The starting design was a 77-residue minibinder that laid its first helix across strands, loops and a helical stretch of its target, while its second helix met acidic residues alongside. The target was the tRNA threonylcarbamoyladenosine biosynthesis protein TsaE from a Gammaproteobacteria bacterium.

Starting design: MSEEEEEEEEEERKNLWLKAATRIYLYLKENGAHKDEKIMRVFRKNMKRIRKEKSLEKMKKLIEELKKLLEELVKKM

Target: MTRVIVTSSENETISAGEELAREIKEIKSDRSIVIFLEGELGAGKTTFTKGILKGFNYEELVKSPTYNLVEIHETKSHKVFHFDLYRISEPIELEEIGIDEYLKELKSVSIFEWPKNGESILPSPDFHVQISYKDTEQNNKRELLIS

A model of the two together, with the target as the first chain:
Amino acid sequence: MTRVIVTSSENETISAGEELAREIKEIKSDRSIVIFLEGELGAGKTTFTKGILKGFNYEELVKSPTYNLVEIHETKSHKVFHFDLYRISEPIELEEIGIDEYLKELKSVSIFEWPKNGESILPSPDFHVQISYKDTEQNNKRELLIS
Amino acid sequence: MSEEEEEEEEEERKNLWLKAATRIYLYLKENGAHKDEKIMRVFRKNMKRIRKEKSLEKMKKLIEELKKLLEELVKKM
């Protein structure tokens, strides 16, 4: 089911991520949950990820792992793997870092920024989040399409 | 050793392995070695062997040995 959320601030984008984390907690399966997170540079992908992690009671620093490829965040309920595939040149690179081990981890959430760069290797997502600038003269608005 | 302790050790080994795979791969990529099939075969074969290791301390040692081997191969490129 697809929904549209308009946010007017960083805090509102964080709140949207918290809500997705609540939805994930209600899933009755222990399988890995896959989230694709798309958007232009600076659109709010990392801010949304902060929200997801906050929903899992993780309050430490969250930055995009662009140069480290993946960051692992341990929470009480789920292990969260935050990938940034911006610098991936070939999808096969994901196999080199053990993507299959991440995807079979029980009670885990894998968040992929720039998922198109891994498309031939990555599974279909459980959630697809697309963040864009709202077409207004105010640059603080975002549109989140969640499906 | 209890089942809880065995599960904690396996989780620690898995995390160590994943961290090593990412860090070593990024090192190879920074040096262009990810495009060298001989080097990549060494990397892949050894990481598979290391994944099967049941001793955390031996796994750490094997990871360090692999890092040194790959550094030498990169120098010869």
């Amino acid at each position: 089911m697809t929904r549209v959320i308009v946010t007017s601030s960083e805090n509102e984008t964080i709140s949207a991520g918290e809500e997705l984390a609540r939805e994930i907690k209600e899933i009755k399966s222990d399988r890995s949950i896959v989230i694709f997170l798309e958007g232009e540079l600076g659109a709010g992908k990392t801010t949304f990820t902060k929200g997801i992690l906050k929903g899992f009671n993780y309050e430490e620093l969250v930055k995009s792992p662009t140069y480290n490829l993946v960051e692992i965040h341990e929470t009480k309920s789920h292990k969260v793997f935050h990938f940034d595939l911006y610098r991936i040149s070939e999808p096969i690179e994901l196999e080199e870092i053990g993507i299959d081990e991440y995807l079979k981890e029980l009670k885990s959430v894998s968040i992929f920024e720039w998922p198109k760069n891994g498309e031939s290797i990555l599974p279909s997502p459980d959630f697809h989040v697309q963040i864009s600038y709202k077409d207004t003269e105010q640059n603080n608005k975002r549109e989140l399409l969640i499906s | 050793m209890s089942e809880e302790e065995e599960e904690e050790e396996e989780e620690e080994r898995k995390n160590l392995w994943l961290k090593a795979a990412t860090r070593i791969y990024l090192y190879l990529k920074e040096n262009g070695a990810h495009k060298d099939e001989k080097i990549m075969r060494v990397f892949r074969k050894n990481m598979k062997r290391i994944r099967k290791e049941k001793s955390l301390e031996k796994m750490k040692k094997l990871i360090e040995e692999l890092k040194k081997l790959l550094e030498e191969l990169v120098k010869k490129m």

Every structure and every judgment of binding here was computed, and none was measured.

On the binder's first helix, E11 and K14 formed salt bridges with target K79 and E105, respectively, and N15 hydrogen bonded to target E74 and K79. Binder W17, L18 and A21 covered target I97, G98, E101 and Y102. Farther along, binder Y25 and K29 engaged target E93, and L26 rested on target N68. From the second helix, M40, F43 and R44 gathered around target E96, while R51 paired with target E101. A script chose the substitutions and applied each set to the current lead, initially this design.

Round 1 tried N15→Y + L18→M + R51→D, which was predicted to bind far worse. The variant could not be placed reliably, so only the old contacts offered clues. Binder N15 had hydrogen bonded to target E74 and K79, and L18 had lain against target E101 and Y102. Aspartate at 51 reversed the charge facing target E101, a plausible source of repulsion, though its share of the loss was not isolated.

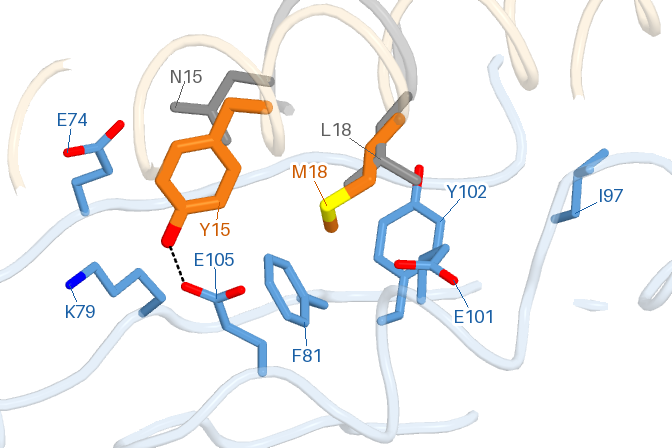
L18→M and N15→Y near target E74, K79, E101 and Y102, with old side chains gray, new ones orange and target residues blue. Throughout, dashed lines are the polar contacts of just the one model drawn; the text counts only contacts that most of the models share.

In round 2, E11→Y + K14→R was predicted to be damaging. Binder Y11 lost the salt bridge to target K79 but lay against it and hydrogen bonded to E74. Binder R14 formed salt bridges with both target E101 and E105, where lysine had packed against the first and paired with the second. These reasonable-looking exchanges did not explain the decline.

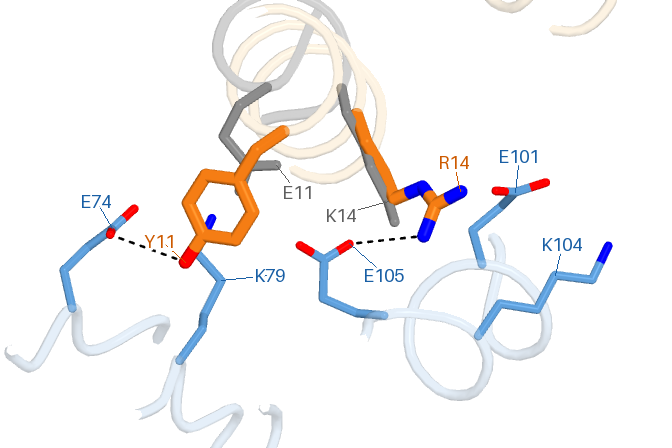
E11→Y and K14→R beside target E74, K79, E101 and E105.

Round 3 introduced A21→F + T22→F, and predicted binding fell sharply. Binder A21 had sat on target I97, while T22 had only grazed a patch including target L69, V70 and I97. No dependable pose emerged, perhaps because two adjacent aromatic rings needed more room than this face of the helix had.

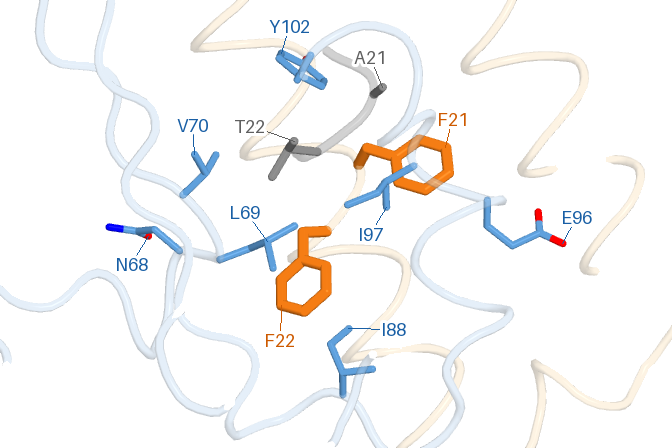
T22→F and A21→F among target L69, V70, I88, I97 and Y102.

With A21→S + R23→Q, round 4 was predicted to bind worse. Binder S21 exchanged alanine's packing on target I97 for a hydrogen bond to its backbone, and position 23 had no lasting contact before or after. Binder L18 and T22 gained hydrogen bonds to target Y102. The added polar contacts may not have repaid the cost of removing water from them.

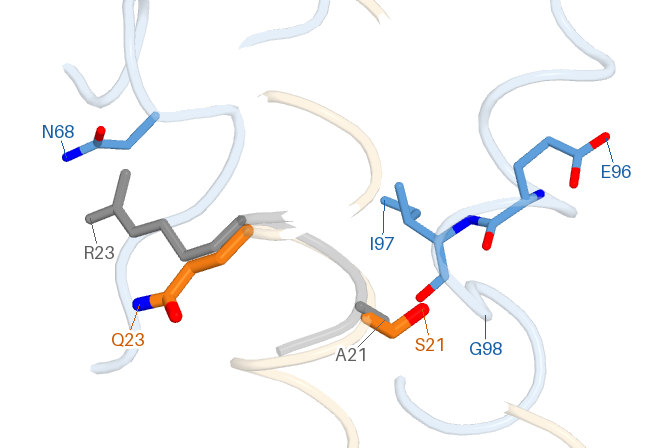
A21→S and R23→Q with target N68, E96, I97 and G98.

Round 5 paired N15→H + A21→G and was predicted to be damaging. Binder H15 hydrogen bonded to target E74 and E105, but its bond to K79 became simple packing. Binder G21 lost touch with target I97, and W17 left target G98. Glycine also tends to destabilize helices, which could have contributed.

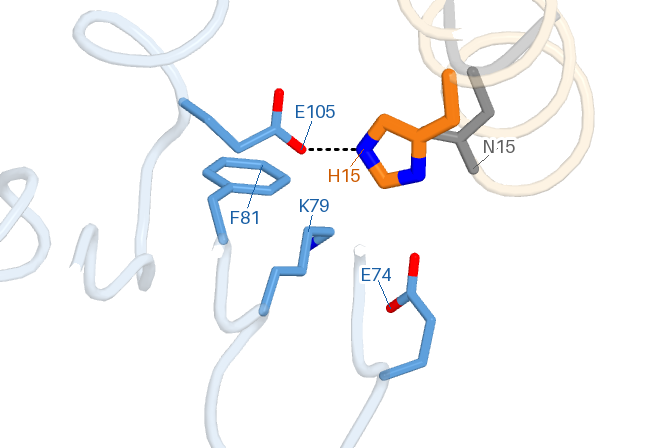
N15→H beside target E74, K79, F81 and E105.

Round 6 made E11→R + T22→S + R51→Q, which was predicted to bind better and became the current lead. Binder R11 made little contact, but the change removed a negative charge near target E74 and E105, plausibly worth the lost bridge to K79. The smaller S22 settled against target L69 and I97, while Q51 gave up the salt bridge to target E101. Elsewhere, binder N15 and K19 gained packing on target I72, and R23 paired with target E71. The helix seemed to sit closer to the strands, although no single substitution could be credited.

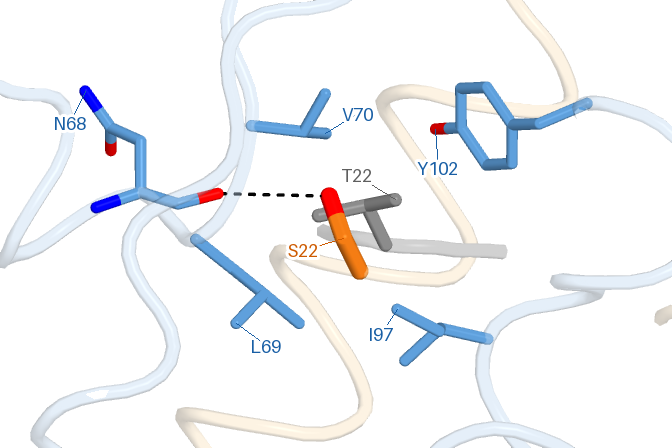
T22→S among target N68, L69, V70, I97 and Y102.

On that background, round 7 tested L18→I + R23→V + R44→W, a set predicted to be severely damaging. It yielded no trustworthy complex. Binder L18 had contacted target I72 and Y102, and the two arginines had paired with target E71 and E96. Losing both charges probably hurt, and the branching of isoleucine and valine near the backbone suits helices relatively poorly.

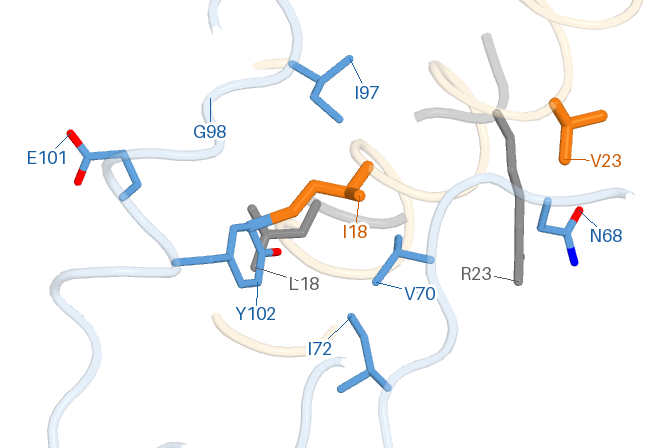
L18→I and R23→V with target N68, V70, I72 and Y102.

Round 8, R11→G + Y25→A + R44→Q, was predicted to bind far worse. Binder R11 had been marginal, but Y25 had spread across target E93, E96 and I97 while hydrogen bonding to E93. Alanine could not cover that surface, nor could glutamine at 44 supply a salt bridge to target E96. These remained inferences, since the variant's placement was uncertain.

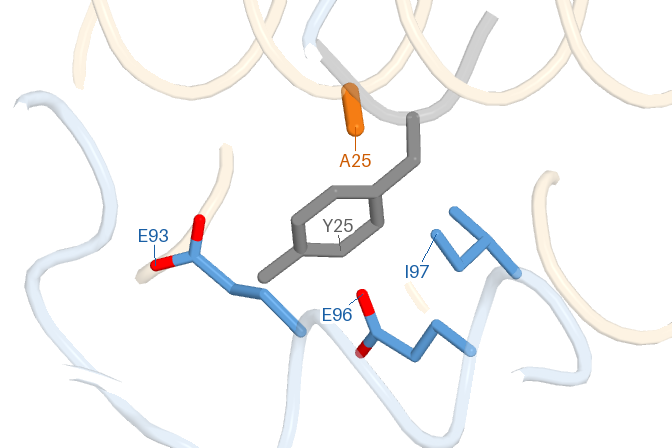
Y25→A opposite target E93, E96 and I97.

N15→W + Y25→R + E30→D followed in round 9, with much worse predicted binding. No reliable arrangement was found. Tryptophan may have been too bulky where binder N15 fitted among target I72, E74 and K79. Arginine at 25 matched the nearby acids in charge but lacked tyrosine's ring, while binder E30 had merely brushed target R87.

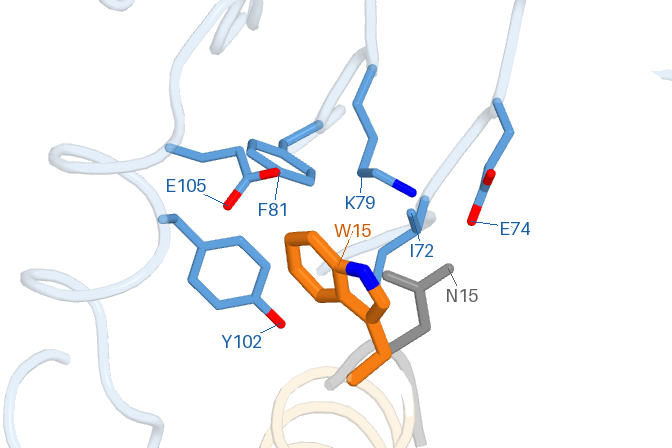
N15→W near target I72, E74, K79 and F81.

Round 10 combined R23→H + L26→R + R44→H and was predicted to be strongly damaging. Histidine is shorter than arginine and mostly neutral, so it was unlikely to sustain the salt bridges to target E71 and E96. Binder L26, which had leaned on target N68, became long and charged. Without a credible pose, the new contacts could not be read.

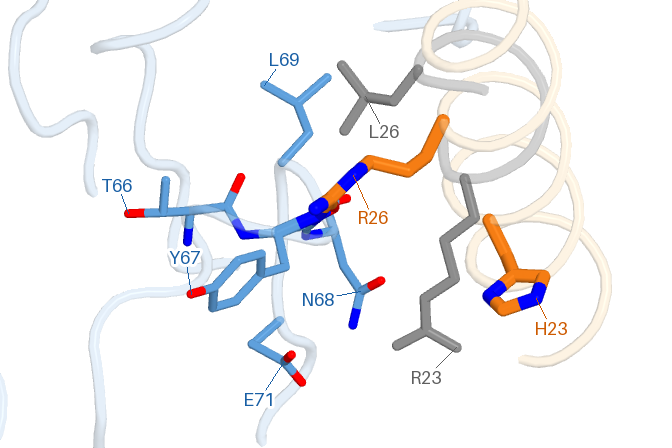
L26→R and R23→H beside target Y67, N68, L69 and E71.

For round 11, L18→R + L26→F + F43→H, the prediction was worse binding. Binder R18 reached target F81 and paired with E105, but brought its charge close to target K79. Binder F26 shifted from target N68 to L69 and R87, and H43 lost contact with target E96. The bonds from binder N15 to target K79, R23 to E71 and Y25 to E93 also disappeared, suggesting that local gains had unsettled the wider fit.

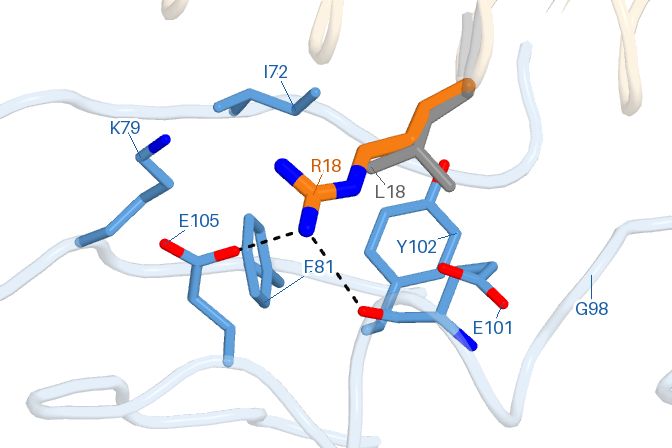
L18→R among target I72, K79, F81, Y102 and E105.

Round 12 brought R11→D + N15→R + A21→V, which was predicted to be damaging. Binder D11 paired with target K79, but R15 kept only the packing on target I72, without asparagine's hydrogen bonds. Binder V21 still touched target I97. Meanwhile, binder S22 left target L69 and R23 left target E71, so the new salt bridge apparently did not offset the losses.

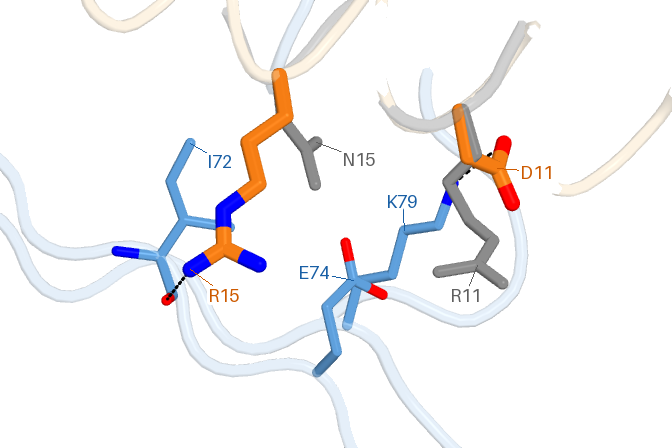
N15→R and R11→D with target I72, E74 and K79.

In round 13, K19→I + M47→V was predicted to be advantageous, and both substitutions entered the current lead. Binder I19 lay across target V70 as well as I72, and L18 gained target V70 and F81. Binder K14 added a backbone hydrogen bond with target Y102, while W17, A21 and S22 eased away from target G98 and I97. Position 47 had no persistent contact in either form. Better hydrophobic packing on the strands through I19 was thus the likelier cause, though it was not tested alone.

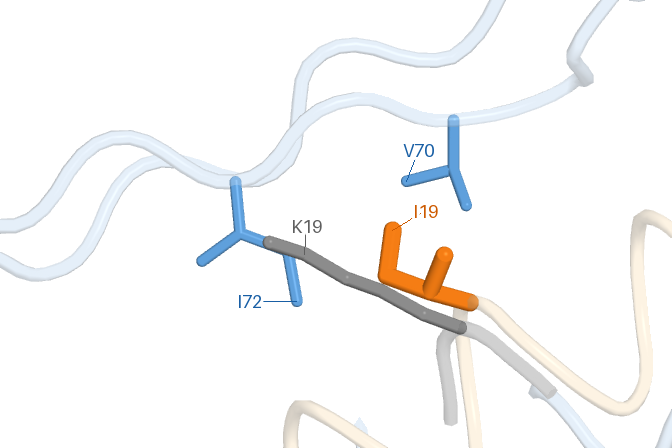
K19→I beside target V70 and I72.

Round 14 applied A21→L + R44→Y, and the result was predicted to bind far worse. Binder L21 pressed against target E96 and I97, where alanine had made only glancing contact. Binder Y44 replaced the salt bridge to target E96 with packing and a hydrogen bond. Binder L18 lost target V70 and F81, and K14 lost its backbone bond with target Y102, as though the extra bulk had tipped the helix away from the strands.

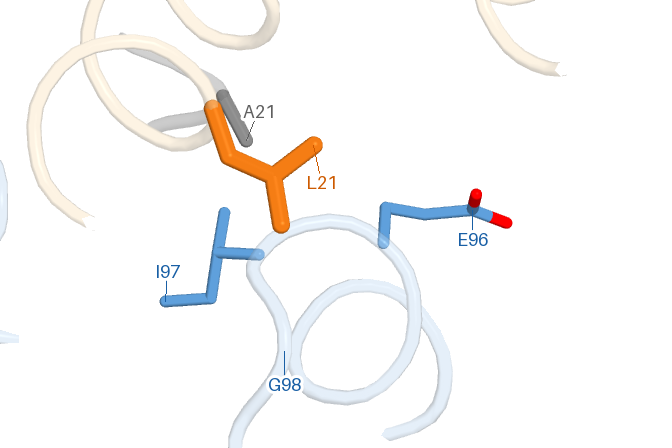
A21→L next to target E96, I97 and G98.

K14→R + N15→D + L26→A, in round 15, was predicted to be highly damaging. Binder R14 preserved lysine's polar contacts but not its packing on target Y102. Binder D15 paired with target K79 at the price of sitting near the like charges of E74 and E105, and A26 kept target L69 but lost N68. Repulsion and thinner packing could both have mattered.

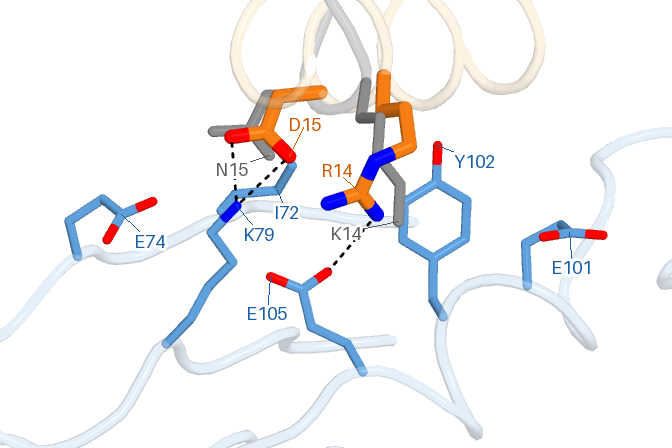
N15→D and K14→R near target E74, K79, Y102 and E105.

Round 16 tested S22→I + R23→N + L26→N and gave a large drop in predicted binding. Binder I22 extended beyond target L69 to V70 and I97, but neither asparagine held on to the target, forfeiting the salt bridge to E71 and leucine's packing on N68 and L69. Binder I19 also lost target V70, and Y25 and Q51 lost hydrogen bonds to target E93 and E101. Broader contact at one position seemingly could not compensate.

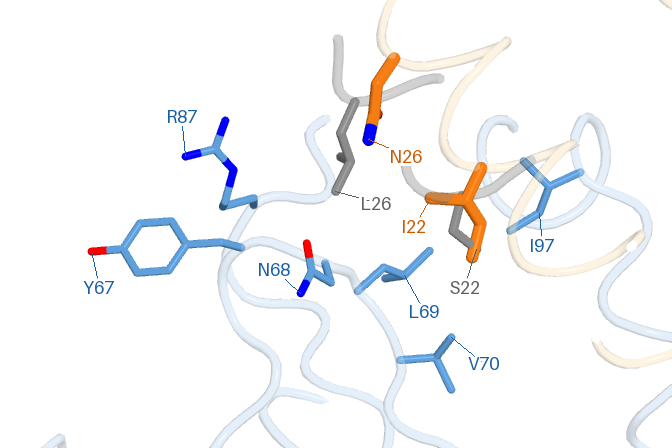
S22→I and L26→N among target N68, L69, V70 and I97.

Round 17 made K14→L + N15→Y + A21→I, which was predicted to bind much worse. No convincing bound structure resulted. Leucine could not reproduce binder K14's salt bridge to target E105, tyrosine put a large ring where N15 had bonded to target E74 and K79, and isoleucine added bulk beside target I97. Any of these might have disturbed the fit.

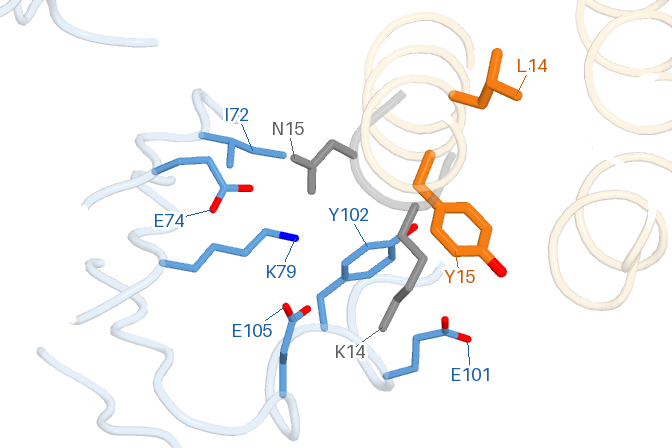
N15→Y and K14→L, laid onto the earlier design's pose, with target E74, K79, Y102 and E105.

The best design overall came from round 13 and carried E11→R + K19→I + T22→S + M47→V + R51→Q. It was predicted to bind far better than the starting design, with a confidently modelled interface.

Final design: MSEEEEEEEERERKNLWLIAASRIYLYLKENGAHKDEKIMRVFRKNVKRIQKEKSLEKMKKLIEELKKLLEELVKKM

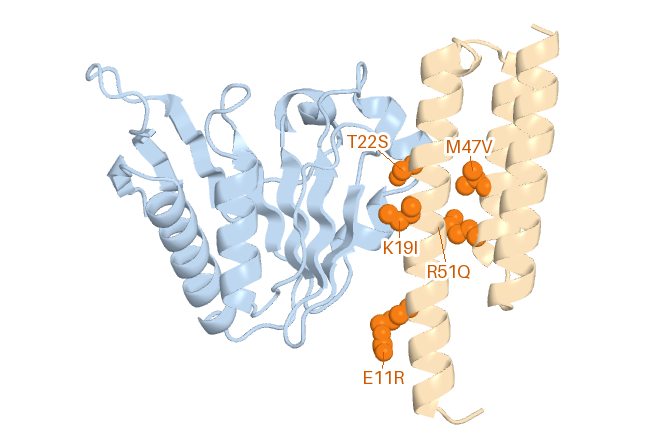
The whole final complex, with the target pale blue, the binder pale orange and side chains that differ from the start as orange spheres.

The predictions favored a helix with a hydrophobic center against the target's strands: binder L18 on target V70, F81 and Y102, and I19 on target V70 and I72. Beside these, they favored small side chains, alanine at 21 and serine at 22, followed by tyrosine at 25 over target E93, E96 and I97 and leucine at 26 on target N68 and L69. Around that center, positive binder residues met target acids: K14 with E105, R23 with E71, K29 (never varied) with E93, and R44 with E96. Neutral amides served at 15, between the opposite charges of target E74 and K79, and at 51, beside target E101.

Because substitutions always came in groups, the preferences at single positions remained inferences. The predictions disfavored every set that replaced binder N15 or A21, enlarged position 22, or removed Y25, L26 or R44, and they suggested avoiding negative charge near target E74 and E105. Above all, they favored extending nonpolar contact with the strands while keeping the surrounding hydrogen bonds and salt bridges in place.